Designing a minibinder against UPF0346 protein PEPE_1063

The target is UPF0346 protein PEPE_1063, or possibly one domain of it: MKKSFFEYLMTQRNPQPNNEVEEFANQAFFDQVFPKQSRDFDEISKYLELNAGYLQSMSIFDSAWQRYLESEQF

The starting binder is a 91-residue miniprotein: MREEEREERELIEAYDRGRKISRIVKELMEELGLSEGEKERVLEALADLLESIGVPPEIAEYLVSDDPGRPLLRFNEFLEEYREEARRARQ

In silico complex, binder last:
């Protein structure tokens, strides 16, 4: 079963984050309006561009999305 | 602060602003129902605007395009090349 981006991102949480993606994951955990079921890049990108004050840069999302795509390969 | 580090930060900030600006403009164009010719002229002006605030021309072209996945891949590649050039300049 394929994961949503949010489900993937939650696997990247780390209490002592080693990188910006892990920090993003930690912050997104508290974002109650995140589109948690979405697998759609543009929908999630739009949400984050317009709503995610906790995200320091969209380049961090770009990196997280690339990791998500790689994780979906068998 | 090293000049290369300040320049990298400014590049990332320009990208973030450009991404938000391009999103807002595209959403507005759809809401207003512009003709195809009007959309083309607005997007050309948008690309020029993005460049004026520091977005690299290649990235600005992708940001105004209809391909939502291309800006992600292109900016990450551009940033990596920038970091590599800065590393070589220090040697």
């Amino acid at each position: 079963m394929k994961k949503s981006f949010f489900e993937y991102l939650m696997t990247q949480r780390n209490p002592q984050p080693n990188n910006e993606v892990e920090e993003f994951a930690n912050q997104a955990f508290f974002d109650q309006v995140f589109p948690k079921q979405s697998r759609d890049f543009d929908e999630i990108s739009k949400y984050l561009e317009l709503n995610a004050g906790y995200l320091q840069s969209m380049s961090i999302f770009d990196s997280a999305w690339q990791r998500y795509l790689e994780s979906e390969q068998f | 602060m090293r000049e290369e580090e300040r320049e990298e930060r400014e590049l990332i900030e320009a990208y973030d602003r450009g991404r938000k600006i391009s999103r807002i403009v595209k959403e507005l164009m759809e809401e207003l129902g512009l003709s195809e010719g009007e959309k083309e002229r607005v997007l050309e002006a948008l690309a020029d605007l993005l460049e004026s605030i520091g977005v690299p021309p290649e990235i600005a072209e992708y940001l105004v395009s209809d391909d939502p996945g291309r800006p992600l891949l292109r900016f990450n590649e551009f940033l990596e090349e920038y970091r590599e050039e800065a590393r070589r300049a220090r040697q």

The site is largely helical. The target offers acidic side chains (Asp42, Glu49, Asp62), the basic Lys46, several serines, and nonpolar surface at Phe41, Met58 and Trp65. The binder meets it with helix 1 (Tyr15, Asp16, Arg19, Lys20, Arg23, Glu27), the loop residue Pro68, and helix 4 (Leu72, Phe75).

All structures and binding outcomes here are computed predictions, and none comes from an experiment. Each mutant is built on and compared with the incumbent, the best design so far. Residues belong to the binder unless identified as the target's.

1. With glycine in place of Leu73, the complex is predicted to form more readily. The leucine, on helix 4, only grazes target Gln66, and glycine makes no lasting contact. Nearby, Leu72 loses its contact with target Asp62, while Asn76 gains hydrogen bonds to the target's Ser63 and Ser59 backbone. Removing the bulky side chain may let the helix settle where Asn76 can reach these partners. This mutant becomes the incumbent.

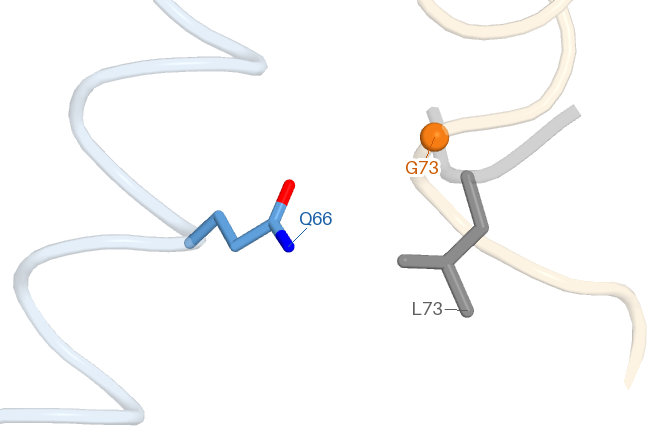
Glycine (orange) in place of Leu73 (gray), with target Gln66 in blue. Each close-up shows one of several predicted models, with close polar atoms joined by dashes; the description keeps to bonds found in a majority of the models.

2. Arginine in place of Pro68 seems, in the model, unfavorable to binding. The loop proline has no stable contact in the incumbent, whereas arginine forms a salt bridge with target Asp42. However, Arg19 stops resting against target Glu49. A new charge pair does not guarantee a net gain, and the proline stays.

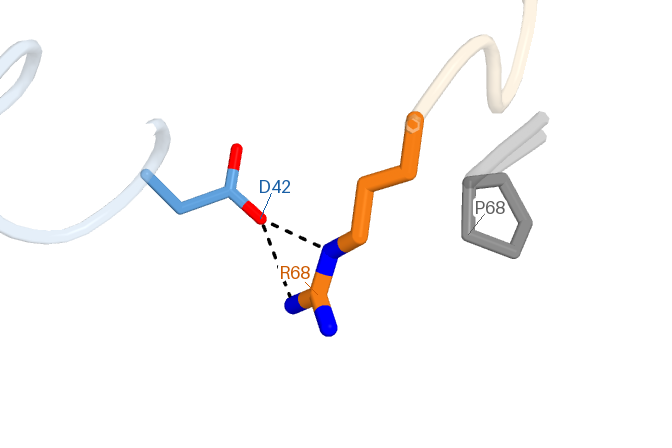
Arginine in place of Pro68, beside target Asp42.

3. Next comes tryptophan in place of Arg19, and modelled binding drops sharply. From helix 1, the arginine bridges the target's Glu49 and Asp62, hydrogen bonds to its Ser45 and lies against its Met58. The mutant cannot be placed reliably on the target. A rigid, neutral ring is probably a poor replacement for a flexible cation between acidic groups.

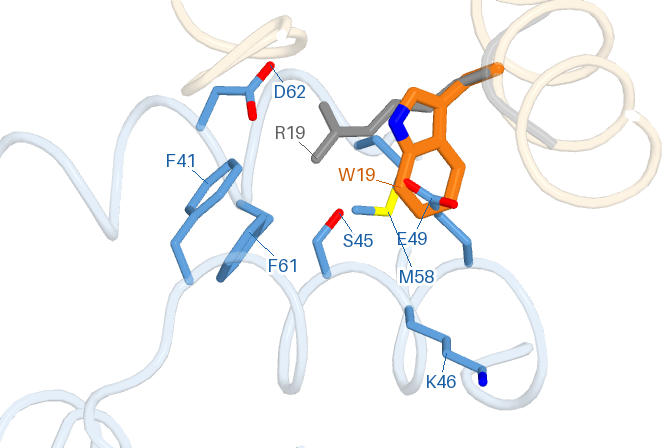
Tryptophan in place of Arg19, overlaid on the incumbent's pose, with target Ser45, Glu49, Met58 and Asp62.

4. Serine in place of Asn76 is evaluated, and the prediction is strongly unfavorable. The asparagine's hydrogen bonds to target Ser59 and Ser63 give way to glancing contact. Serine is also polar, but it is probably too short to span the gap from helix 4.

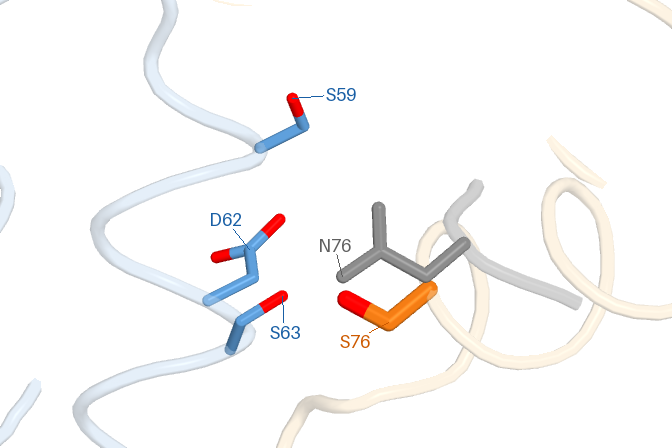
Serine in place of Asn76, near target Ser59, Asp62 and Ser63.

5. In silico, histidine in place of Ile12, glutamine in place of Arg23 and histidine in place of Asn76 should together lower affinity greatly. In the incumbent, Ile12 brushes target Ser57, Arg23 pairs with target Asp42 and Glu49, and Asn76 bonds to target Ser59 and Ser63. No dependable arrangement emerges for the mutant. Lost charge pairing and hydrogen bonding are plausible causes, but no single substitution can be blamed.

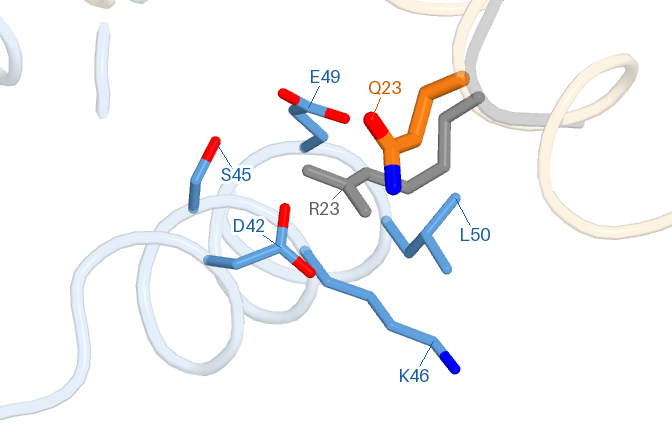
Glutamine in place of Arg23, overlaid on the incumbent's pose, with target Asp42, Lys46 and Glu49.

6. If the binder takes leucine in place of Tyr15, methionine in place of Arg19 and glutamate in place of Leu72, the complex is expected to form far less readily. Its geometry becomes uncertain. The substitutions remove the tyrosine hydroxyl and the arginine charge that engage target Asp62, and put an acid where leucine meets target Phe41. Any of these could hurt on so acidic a surface.

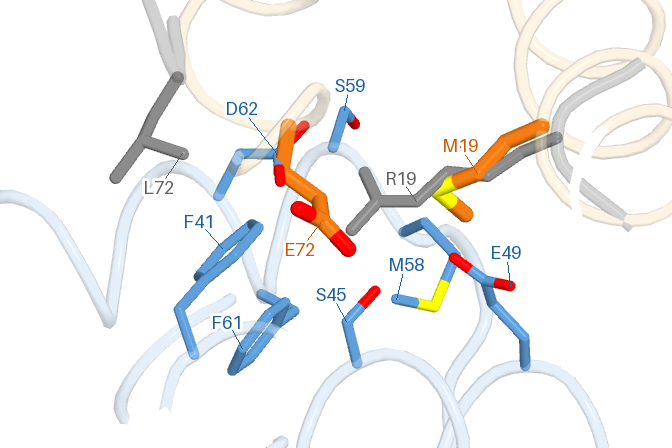
Methionine in place of Arg19 and glutamate in place of Leu72, overlaid on the incumbent's pose, with target Phe41, Glu49 and Asp62.

7. Histidine in place of Asp16, isoleucine in place of Arg19 and leucine in place of Asn76 appear highly unfavorable to predicted binding. Asp16 normally hydrogen bonds to the target's Ser57 and Met58 backbone, so all the replaced side chains make polar contacts. The model finds no convincing placement without them, although their separate contributions cannot be told apart.

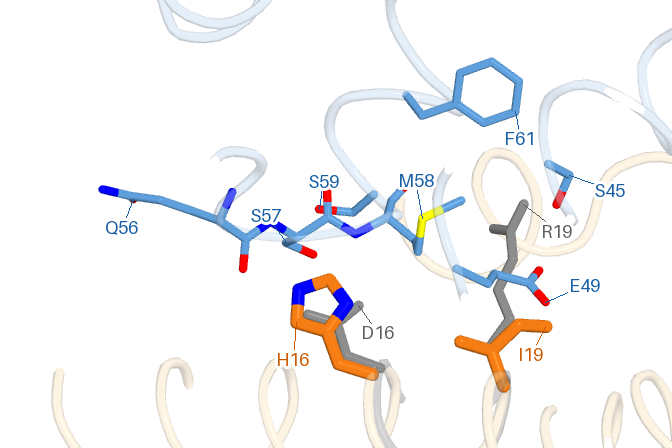
Isoleucine in place of Arg19 and histidine in place of Asp16, overlaid on the incumbent's pose, with target Glu49, Ser57 and Met58.

8. Lysine in place of Leu72 is tried, and binding rises, according to the model. In the incumbent, leucine rests only on target Phe41, while lysine reaches target Trp65 as well. No salt bridge appears, so the benefit may come from lysine's long hydrocarbon stem lying along the aromatic rings. The new incumbent carries Gly73 and Lys72.

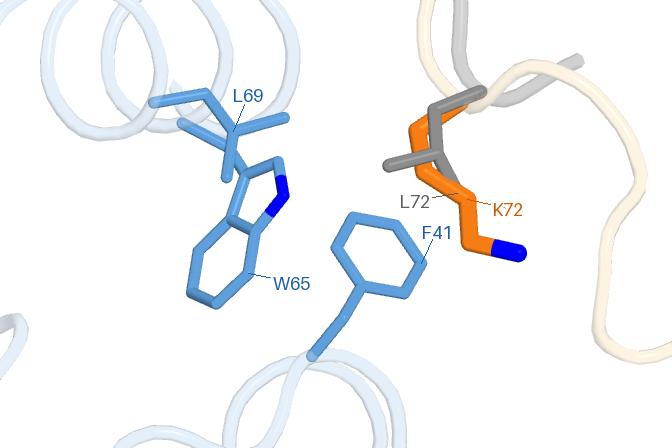
Lysine in place of Leu72, with target Phe41, Trp65 and Leu69.

9. Methionine in place of Arg19 is now assessed alone, and the computed verdict is strongly unfavorable. The mutant has no trustworthy docked position. Methionine could in principle keep the nonpolar contact with target Met58, but it cannot form salt bridges with target Glu49 and Asp62. Length and flexibility are apparently not enough.

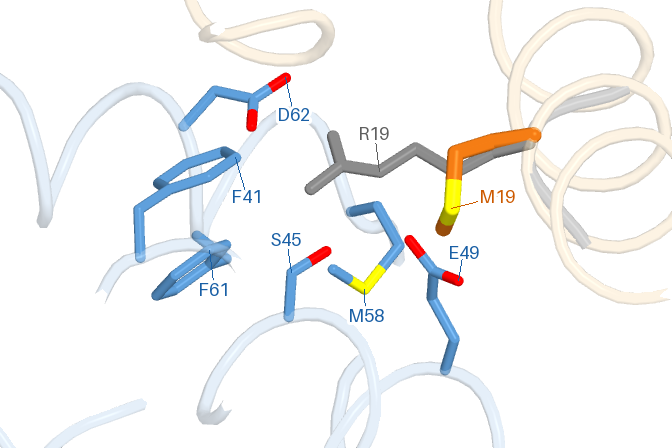
Methionine in place of Arg19, overlaid on the incumbent's pose, with target Ser45, Glu49, Met58 and Asp62.

10. By computation, glycine in place of Lys72 should reduce affinity substantially. Packing against the target's Phe41 and Trp65 is replaced by faint contact with its Phe41 and Asp62. The aromatic patch is probably left uncovered, and a glycine next to Gly73 may also loosen helix 4.

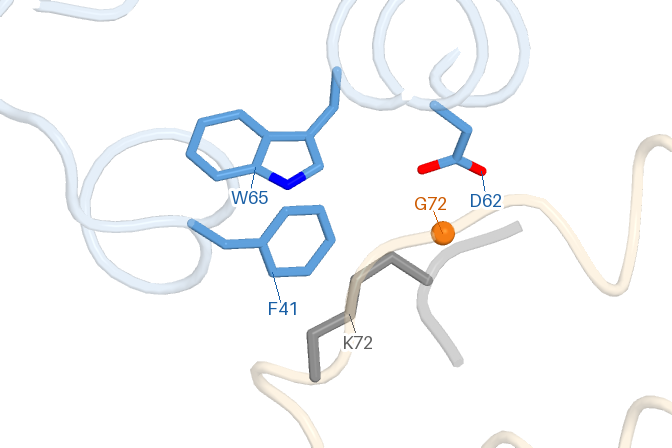
Glycine in place of Lys72, with target Phe41, Asp62 and Trp65.

11. With asparagine in place of Ile12, the complex is predicted to form much less readily. Isoleucine only skims target Ser57 and asparagine holds no contact, yet the binder shifts. Arg19 and Lys20 lose their packing against target Glu49, while Arg23 leaves target Asp42 and sits near the like charge of target Lys46. New contacts, Pro68 with target Phe41 and Asn76 with target Gln66, do not compensate. Ile12 may help position helix 1, though its own contacts do not explain the loss.

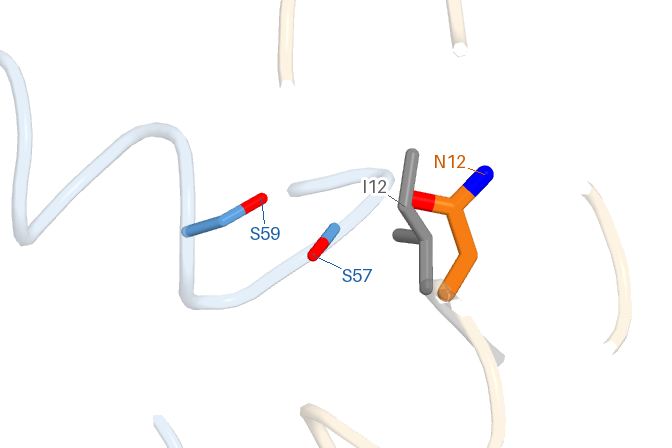
Asparagine in place of Ile12, near target Ser57 and Ser59.

12. Lysine in place of Arg19 looks very unfavorable to modelled binding. The positive charge survives, but no reliable complex results. Arginine's broad guanidinium group donates hydrogen bonds in several directions, and lysine's compact amine probably cannot serve the target's Ser45, Glu49 and Asp62 at once.

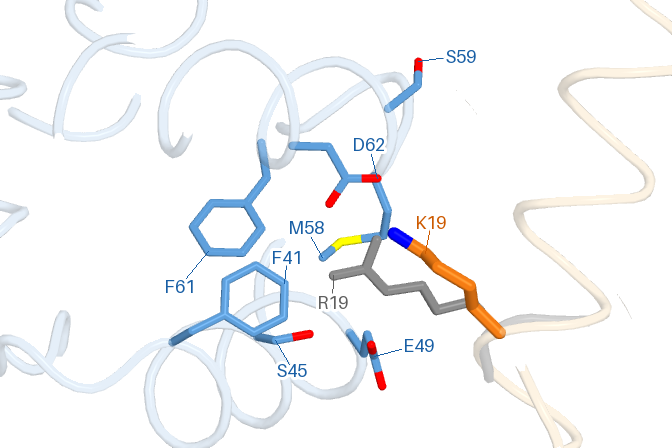
Lysine in place of Arg19, overlaid on the incumbent's pose, with target Ser45, Glu49, Met58 and Asp62.

13. Aspartate in place of Glu61 is tried, and predicted binding holds about steady. Neither side chain engages the target from this position on helix 3, and the charge is conserved, so little change is unsurprising. The incumbent keeps Glu61.

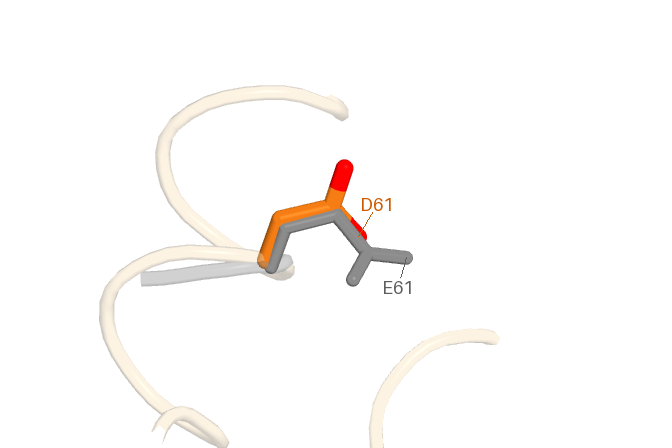
Aspartate in place of Glu61, with no target residue near enough to draw.

14. Arginine in place of Pro68, asparagine in place of Pro71 and alanine in place of Lys72 are evaluated together, and the prediction is favorable. Where the prolines make no stable contact, Arg68 pairs with target Asp42 and Asn71 lightly meets target Gln66. Ala72 gives up target Phe41 but stays against target Trp65, which gains a hydrogen bond with the Gly69 backbone. On helix 1, Tyr15 loses its packing with target Met58, as does Arg19 with target Glu49, and Arg23 parts from target Asp42 and lies close to target Lys46. Since Arg68 alone fares worse in mutant 2, the gain may reflect a reshaped loop, with no substitution earning sole credit. All three pass into the incumbent.

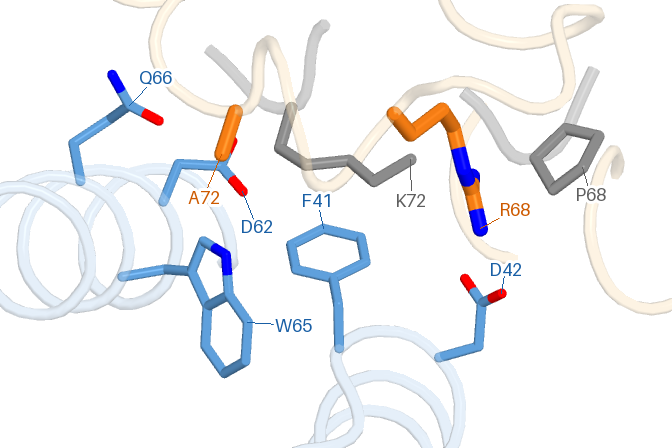
Alanine in place of Lys72 and arginine in place of Pro68, with target Phe41, Asp42, Trp65 and Gln66.

15. In silico, tyrosine in place of Gly69 should lower affinity. The ring settles against target Phe41, and helix 1 recovers the contacts it loses in mutant 14. However, target Trp65 loses both the loop's backbone hydrogen bond and its contact with Ala72. This suggests that engaging the tryptophan is worth more than the contacts gained, and Gly69 stays.

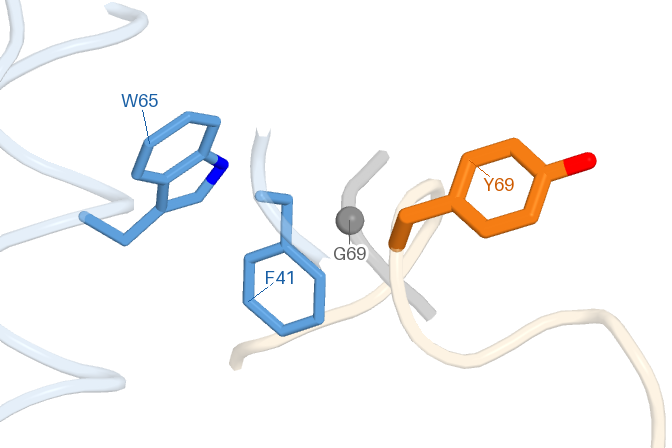
Tyrosine in place of Gly69, with target Phe41 and Trp65.

16. If the current incumbent takes lysine in place of Arg19, the complex is expected to form far less readily. This time the contacts can be read: lysine keeps the target's Met58 and Asp62 but loses its Ser45 and Glu49. That supports the inference from mutant 12 that lysine does only part of arginine's job.

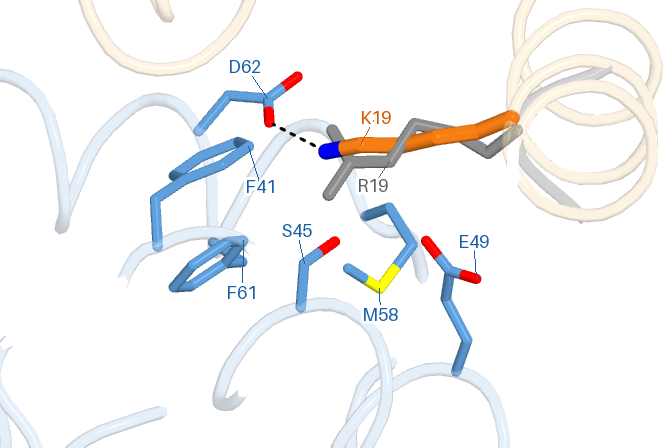
Lysine in place of Arg19, with target Ser45, Glu49, Met58 and Asp62.

The best design overall is mutant 14, which carries Arg68, Asn71, Ala72 and Gly73. It is predicted to bind far better than the starting design, and its interface is modelled with confidence.

Its sequence is: MREEEREERELIEAYDRGRKISRIVKELMEELGLSEGEKERVLEALADLLESIGVPPEIAEYLVSDDRGRNAGRFNEFLEEYREEARRARQ

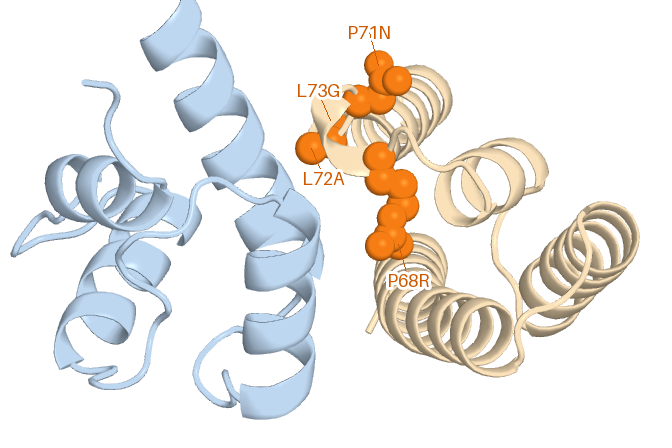
The final complex, with the target in pale blue, the binder in pale orange and the side chains that differ from the start as orange spheres.

Against this target, the predictions most clearly favor arginine at position 19, linking the target's Ser45, Glu49 and Asp62. Tryptophan, methionine and even lysine each cost a great deal there. In the best design, Tyr15 and Asp16 add hydrogen bonds, Arg23 and Glu27 pair with target Glu49 and Lys46 respectively, and Lys20 and Phe75 supply packing, although none of these is tested alone.

On helix 4, the predictions favor glycine at 73 and asparagine at 76, which reaches the target's Ser59 and Ser63. They also favor a side chain at 72 that meets target Trp65: lysine, or alanine alongside Arg68 and Asn71, with Gly69 offering its backbone to the same tryptophan. They argue against shortening Asn76 to serine, reducing position 72 to glycine, placing a bulky ring at 69, and exchanging Ile12 for the polar asparagine, however marginal that residue's contact looks.